The target was a DUF3168 domain-containing protein from Actinomyces sp.

Target sequence: MNAITQTRKLVQSRLREAELRAVDYEPDRLSTPQVVIGAGSPYLQQGETFSTDTLNLRLVCIAQNGPDYQVQRDIDEMIIKVTDVLAGIPQVQTYQVNAPMTLVAENFTAPAVEITTTITIERT

Starting nanobody, numbered sequentially along the chain: QVQLVESGGALVQPGGSLRLSCAASGFTSPIGQVRWYRQAPGKEREWVAGMYYDMPMKSYEDSVKGRFTISRDDARNTVYLQMNSLKPEDTAVYYCNVEAGRDYWGQGTQVTVSS

The two are predicted to dock like this:
């Protein structure tokens, strides 16, 4: 298993330990609530050492629809849970929480927030 | 060599519609996401809408959802923003943004909603 796949699975596993439904890049099977783990841009960059690279991931955190006050609460709770998970991963360099948004796909609309993260990985 | 050229901005009455276009060329990295931003006079640039290239998902800021639709035509390398039910508070310079390894920006197109 390569270092990119290992890192994505680590993030997925840690999110699942925090009781978040985390899925690895399933654009045709969107459900709520869940976190979709996607590729950042750039996806992979050369790291600061010869033996490391930087992996960028995009976490699309999708909440369940509901009354506005409950949606706001649920989005904030997801932000805290996801950022706590990321802060607990030593390889994570940074993360950024973008403004809450409405996500639209062919068969549903849902409240969401995008969280991006930069992670150091080992070249092997 | 990367170029983003917005067009379609105009003066319209409240309740009117416009379609903005962003012609994109010269990219050497895969596109991750395309976005529209806007900047009203005296305000910071704000995100309006986005579309992921690797997933069939679009995203909208709450004040425009249901009124604005982002789309693309890959054959023409063009991204669109259909704006319906325009309000005076939609008045701004609209910018196309493409995320392809880094962010690229167009020069903007002016939308004015006024009686």

Every structure and every effect on binding described here was computed, and none was measured.

## Round 1: Q33F and K58H

The starting nanobody received Q33F in CDR1 and K58H in CDR2, and predicted binding was greatly reduced. Binder Q33 had only grazed target R58 and E114, while binder K58 had formed a backbone-to-backbone hydrogen bond with target V104. The variant could not be placed reliably on the target, so its contacts offered no explanation. The starting design remained the baseline.

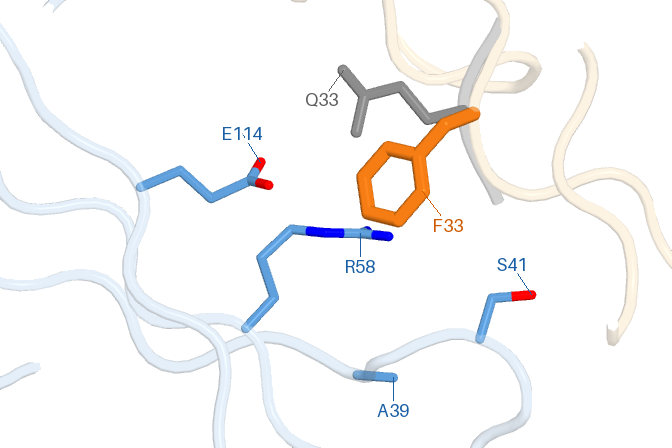
Q33F overlaid on the baseline pose, with the old side chain in gray, the new one in orange, and target A39, S41, R58 and E114 in blue. These views use one predicted model apiece and draw its polar contacts as dashes; the text goes by what most predictions agree on, which may be fewer bonds.

## Round 2: K58W

K58W in CDR2 improved predicted binding and became the baseline. The tryptophan kept the backbone hydrogen bond to target V104 and added packing against V104 and A105, while binder M57 gained contact with target V60. A broad aromatic ring probably covered these small nonpolar strand residues better than lysine had.

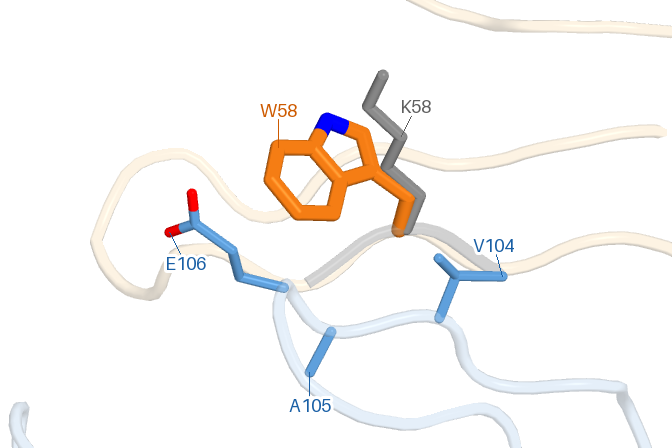
K58W beside target V104, A105 and E106.

## Round 3: M55R and G101L

With M55R in CDR2 and G101L in CDR3, predicted binding was sharply reduced, and neither was kept. Binder M55 had packed against target Y25. The arginine instead lay against target V36 and hydrogen-bonded to the I37 backbone, bringing its positive charge close to target R8. Binder L101 lost the backbone hydrogen bond that glycine had made to target S41, although binder A100 picked one up. Charge repulsion or a disturbed CDR3 loop could each have contributed.

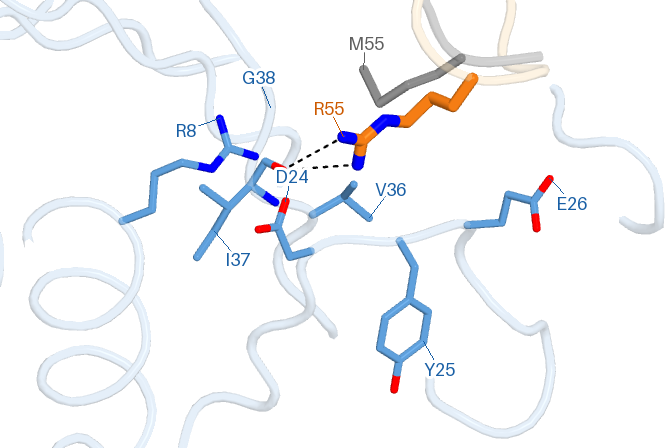
M55R among target R8, D24, Y25, E26, V36, I37 and G38.

## Round 4: Y52W

The CDR2 mutation Y52W strongly reduced predicted binding and was dropped. Tyrosine had packed against target R58, V60 and E114 and hydrogen-bonded to E114. Tryptophan made the same contacts and also reached target M101 and L103. The contacts did not explain the loss, and touching more of the target evidently did not guarantee a better prediction.

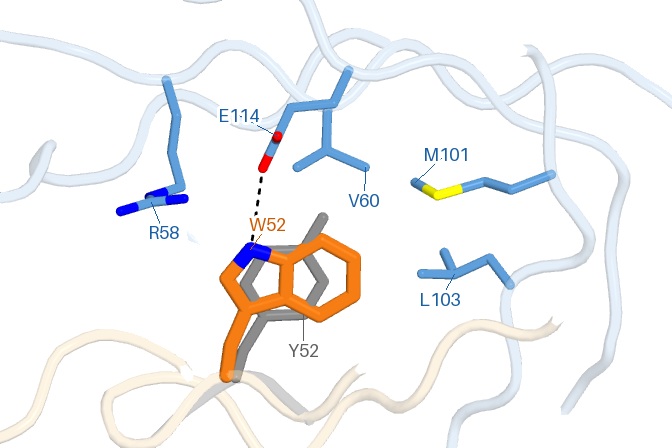
Y52W with target R58, V60, M101, L103 and E114.

## Round 5: W58I and E99L

Pairing W58I in CDR2 with E99L in CDR3 left predicted binding much reduced, so the baseline stood. Isoleucine retained the backbone bond to target V104 but gave up the tryptophan's packing on V104 and A105. Leucine still rested against target S41 but could not replace the salt bridge from binder E99 to target R58. Either loss may have mattered.

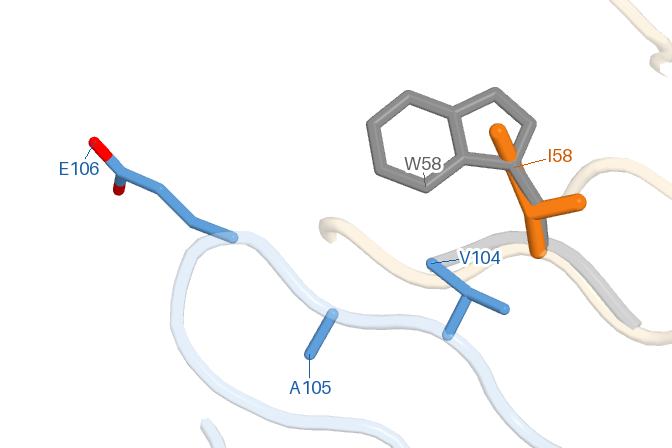
W58I next to target V104, A105 and E106.

## Round 6: G32R and S59R

Two arginines, G32R in CDR1 and S59R in CDR2, greatly reduced predicted binding and were discarded. Binder position 32 made only glancing contact before and after. Binder R59 kept the serine's packing against target M101 and added a salt bridge to target E114. That apparently favorable pairing left the result unexplained, though confining long, charged side chains at an interface can be costly.

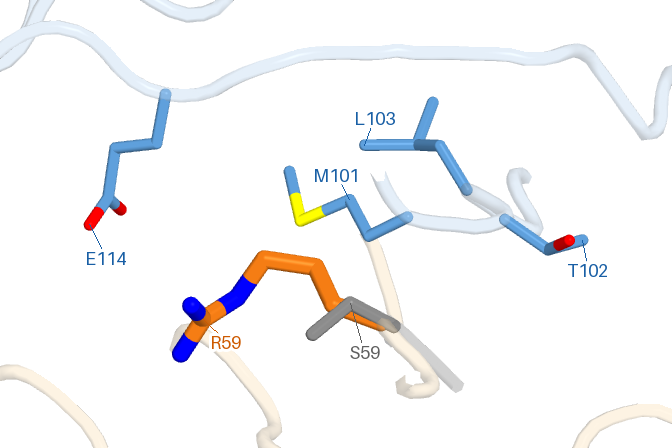
S59R near target M101, T102, L103 and E114.

## Round 7: E99Y

Predicted binding was severely reduced by E99Y in CDR3, and the baseline kept its glutamate. Binder E99 had packed against target S41 and formed a salt bridge with target R58, whereas the tyrosine variant had no dependable binding geometry. As a single mutation, it suggested that the negative charge opposite target R58 was important, although the ring's bulk could also have interfered.

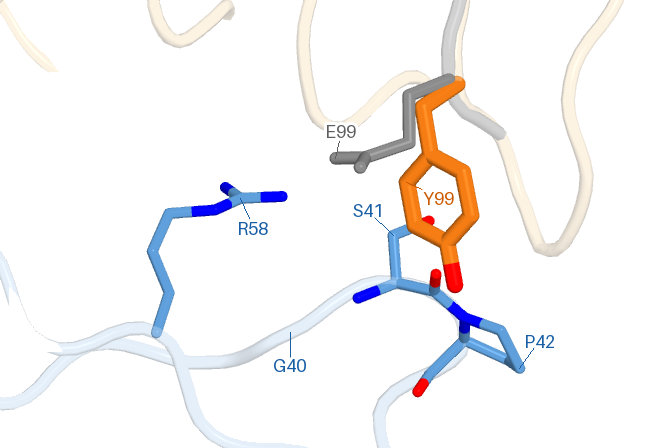
E99Y superimposed on the baseline pose, with target G40, S41, P42 and R58.

## Round 8: E99K

E99K, at the same CDR3 position, reduced predicted binding by a wide margin and was not retained. The modelled complex was too uncertain to assign contacts. In the baseline arrangement, lysine would have put a positive charge near target R58, replacing attraction with repulsion. Together with the leucine and tyrosine variants, this pointed to a preference for an acid at binder position 99.

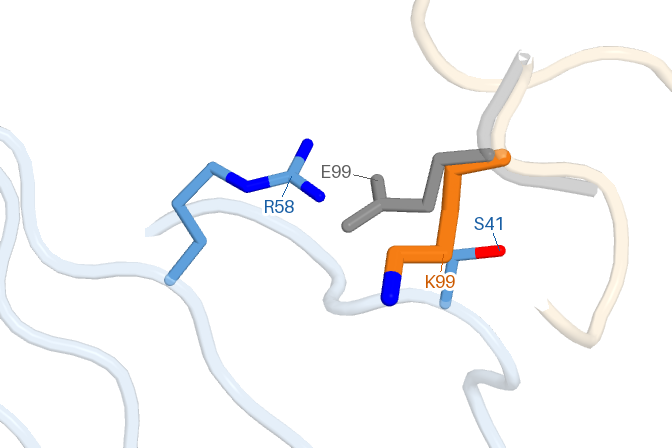
E99K laid over the baseline pose, with target S41 and R58.

## Round 9: Q33M and Y52K

When Q33M in CDR1 was combined with Y52K in CDR2, predicted binding was greatly reduced, and both were dropped. In the baseline, binder Q33 and Y52 each hydrogen-bonded to target E114, and the tyrosine also packed against target R58, V60 and E114. No reliable placement emerged for the variant. Removing the amide and the aromatic ring together may have left this patch poorly matched, even though lysine can in principle pair with glutamate.

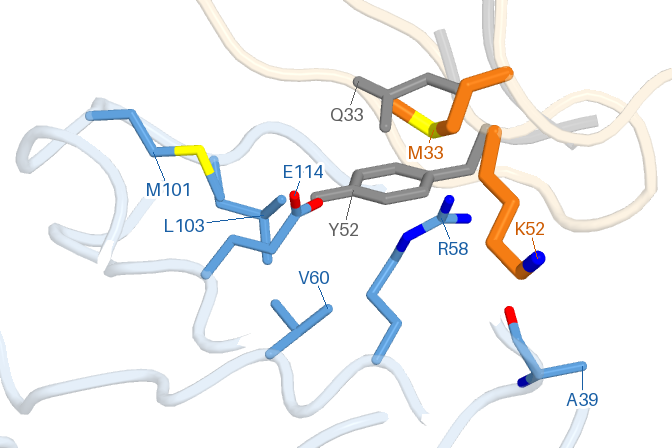
Y52K and Q33M overlaid on the baseline pose, with target A39, R58, V60, M101, L103 and E114.

## Round 10: M57F

M57F in CDR2 reduced predicted binding, so methionine stayed. Binder M57 had packed against target V60 and L103, and phenylalanine extended this to L30, V36 and A105. The added nonpolar contacts did not account for the decline. One possibility was that a flexible methionine fitted this hydrophobic patch more easily than a rigid ring.

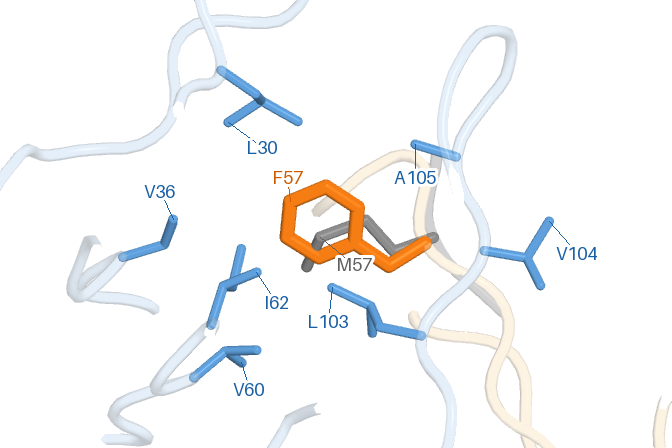
M57F among target L30, V36, V60, I62, L103, V104 and A105.

## Round 11: Q33L and P56G

Q33L in CDR1 and P56G in CDR2 together reduced predicted binding substantially and were not carried forward. Leucine could not make the glutamine's hydrogen bond to target E114, and glycine lost the proline's packing against target Y25. Binder M55 also came away from Y25, and binder G101 lost its hydrogen bond to target S41. Exchanging rigid proline for flexible glycine may have loosened CDR2, but the two mutations were not tested separately.

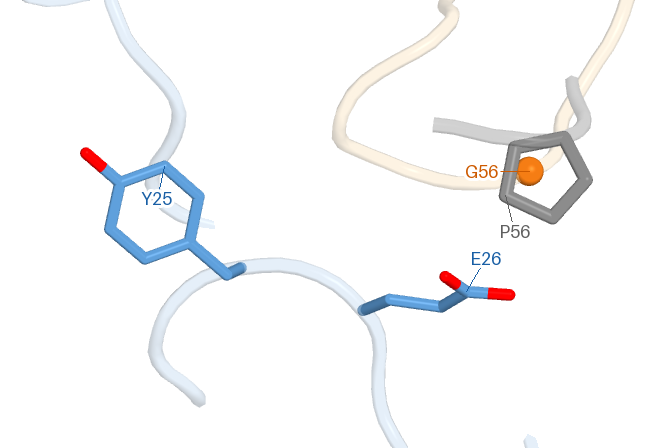
P56G beside target Y25 and E26.

## Round 12: W58L and S59H

With the adjacent CDR2 mutations W58L and S59H, predicted binding was improved, and the pair entered the baseline. Leucine preserved the backbone bond to target V104 without the tryptophan's packing, and histidine lay against target M101 as serine had. Elsewhere, binder M55 gained contact with target G38 and binder M57 with target A105, while binder R35 was no longer close to the like charge of target R58. These indirect changes may have helped, but neither mutation could be credited alone.

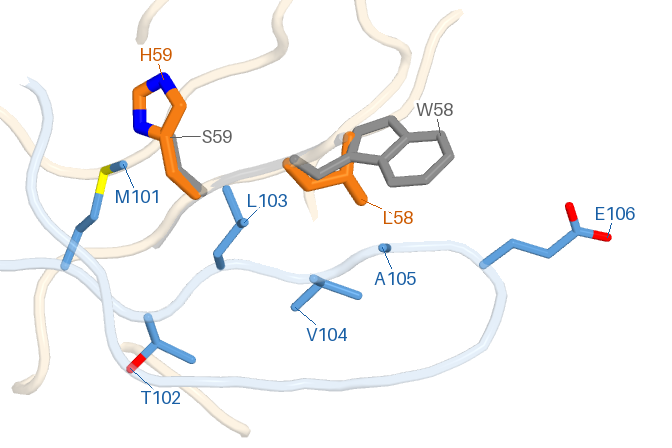
W58L and S59H along target residues M101 to E106.

## Round 13: M55N and L58F

M55N and L58F, both in CDR2, sharply reduced predicted binding and were set aside. Binder M55 had packed against target Y25 and G38, whereas the shorter, polar asparagine only brushed Y25 and V36. Phenylalanine kept the backbone bond to target V104 and added packing there. The nanobody shifted, separating binder P56 from target Y25 and binder M57 from target A105. Lost nonpolar contact around Y25 was a plausible contributor.

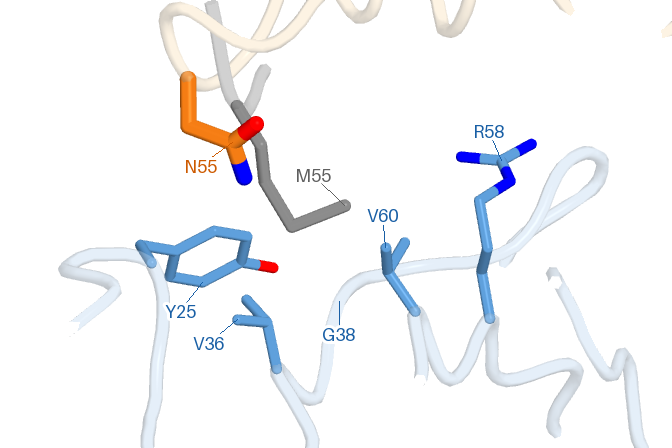
M55N with target Y25, V36, G38, R58 and V60.

## Round 14: Y52E and G101Y

After Y52E in CDR2 and G101Y in CDR3, predicted binding was greatly reduced, and the baseline was retained. The variant's position on the target was uncertain. Glutamate removed the ring that had packed against target R58, V60 and E114, and would have placed an acid near E114. Tyrosine added bulk where the glycine backbone had bonded to target S41. Either could have disrupted the fit.

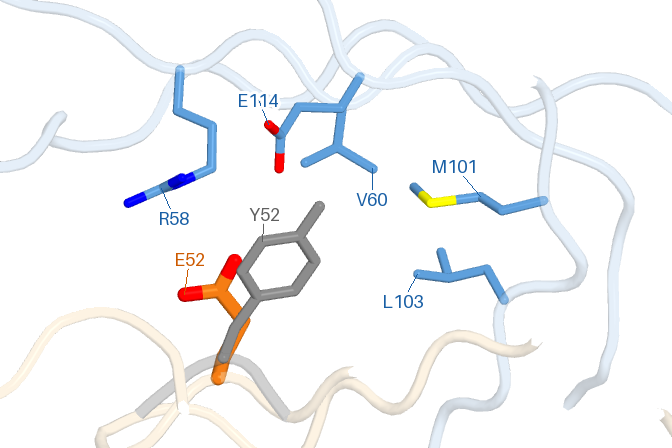
Y52E superimposed on the baseline pose, with target R58, V60, M101, L103 and E114.

## Round 15: M57W and L58I

The CDR2 pair M57W and L58I strongly reduced predicted binding and was rejected. Binder M57 had touched target Y25, L103 and A105, while tryptophan lay against V36, V60, I62, L103 and F108. Isoleucine kept the backbone bond to target V104. Target R58 switched its salt bridge from binder E99 to binder D54, and binder P56 moved from target Y25 to E26. The large ring may have been accommodated at the expense of the surrounding interface.

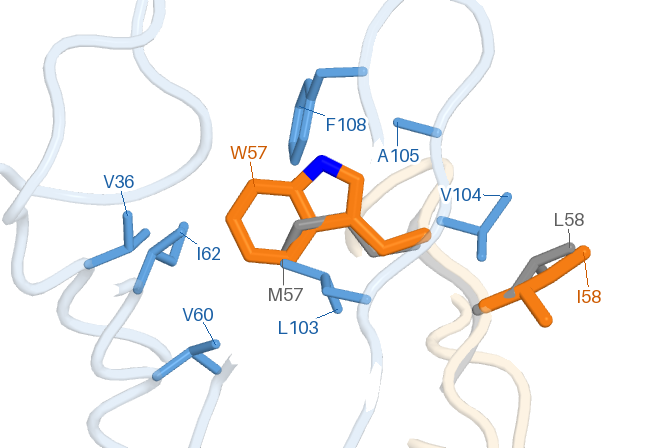
M57W and L58I with target V36, V60, I62, L103, V104, A105 and F108.

## Round 16: L58T and H59W

L58T and H59W in CDR2 improved predicted binding, and both were carried forward. Threonine maintained the backbone bond to target V104. Where histidine had packed only against target M101, tryptophan spread across V60, M101, L103, A112, V113 and E114. Its broad ring appeared well suited to this largely nonpolar strand surface, although this round alone did not separate the two mutations. Binder Q33 also gained a hydrogen bond to target R58, and binder R35 again sat near that arginine.

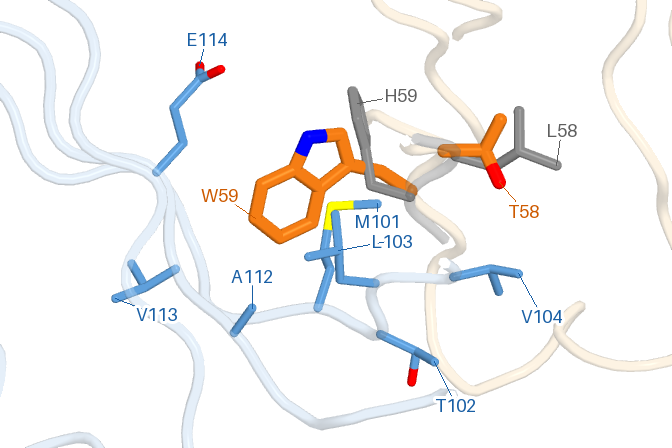
H59W and L58T with target M101, T102, L103, V104, A112, V113 and E114.

## Round 17: G32Y and Y52H

Introducing G32Y in CDR1 with Y52H in CDR2 reduced predicted binding, and neither was adopted. The new tyrosine packed against target A39, S41 and Y43, where glycine had made little contact. Histidine, however, only skimmed target R58, V60 and E114 and lost the hydrogen bond to E114. The gain in CDR1 may have been too small to offset the loss at binder position 52.

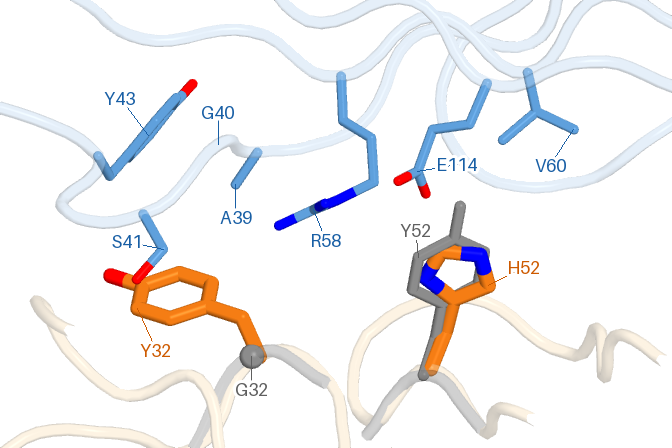
G32Y and Y52H with target A39, G40, S41, Y43, R58, V60 and E114.

## Round 18: T58K

T58K, which restored the starting residue at this CDR2 position, left predicted binding essentially unchanged, and the baseline kept threonine. Both residues made the same backbone bond to target V104, so the side chain seemed to matter little here. Because this variant differed from the starting nanobody only by S59W, it indicated that binder W59 supplied most of the overall predicted gain.

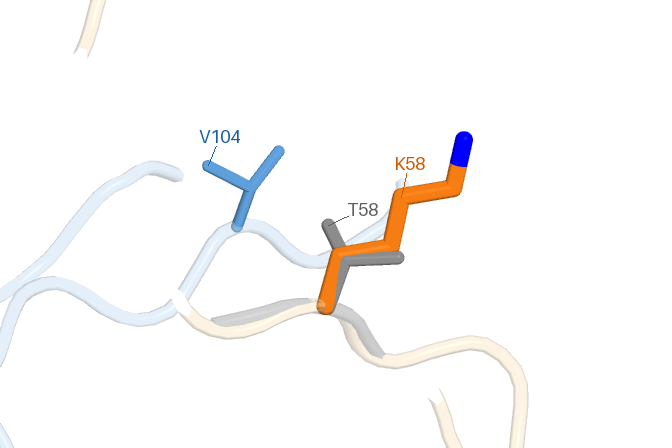
T58K beside target V104.

## The final design and the target's preferences

The best design came from round 16. It differed from the start by K58T and S59W, its predicted binding was greatly improved, and its interface was modelled with confidence.

Final sequence: QVQLVESGGALVQPGGSLRLSCAASGFTSPIGQVRWYRQAPGKEREWVAGMYYDMPMTWYEDSVKGRFTISRDDARNTVYLQMNSLKPEDTAVYYCNVEAGRDYWGQGTQVTVSS

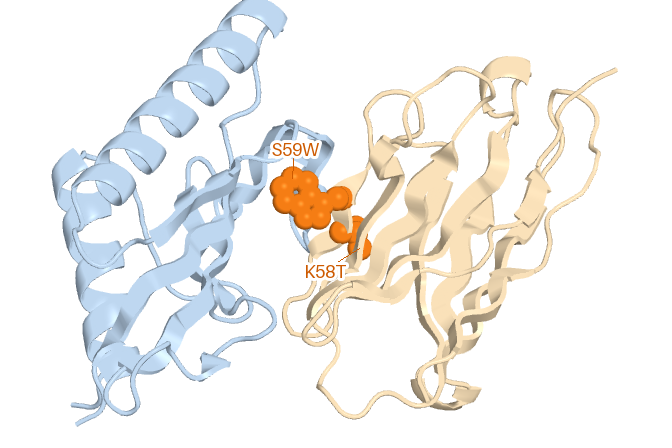
The final complex, with the target in pale blue, the binder in pale orange, and the side chains changed by K58T and S59W as orange spheres.

The predictions favored a binder that paired its backbone with a target strand and covered the neighboring nonpolar surface. Binder positions 58 and 60 made backbone hydrogen bonds to target V104 and T102, with framework D62 and K65 also contacting T102. A large aromatic at binder position 59 was the clearest gain, with tryptophan spanning the patch around target V60, M101 and L103. Once it was present, threonine and lysine served about equally at binder position 58.

Around this core, the predictions favored keeping the binder's Y52 for packing and a hydrogen bond to target E114, its acidic E99 opposite target R58, and its flexible, nonpolar M57 against target L103. Evidence from paired mutations alone also supported the binder's polar Q33, its M55 and P56 against target Y25, and its small G101 beside target S41.

The changes to avoid were removing or reversing the charge at binder position 99, replacing binder Y52 even with tryptophan, and putting aromatic rings at binder position 57. Both variants that introduced arginine also fared poorly. Extra contacts alone were an unreliable guide, since larger rings at binder positions 52 and 57 touched more of the target while reducing predicted binding.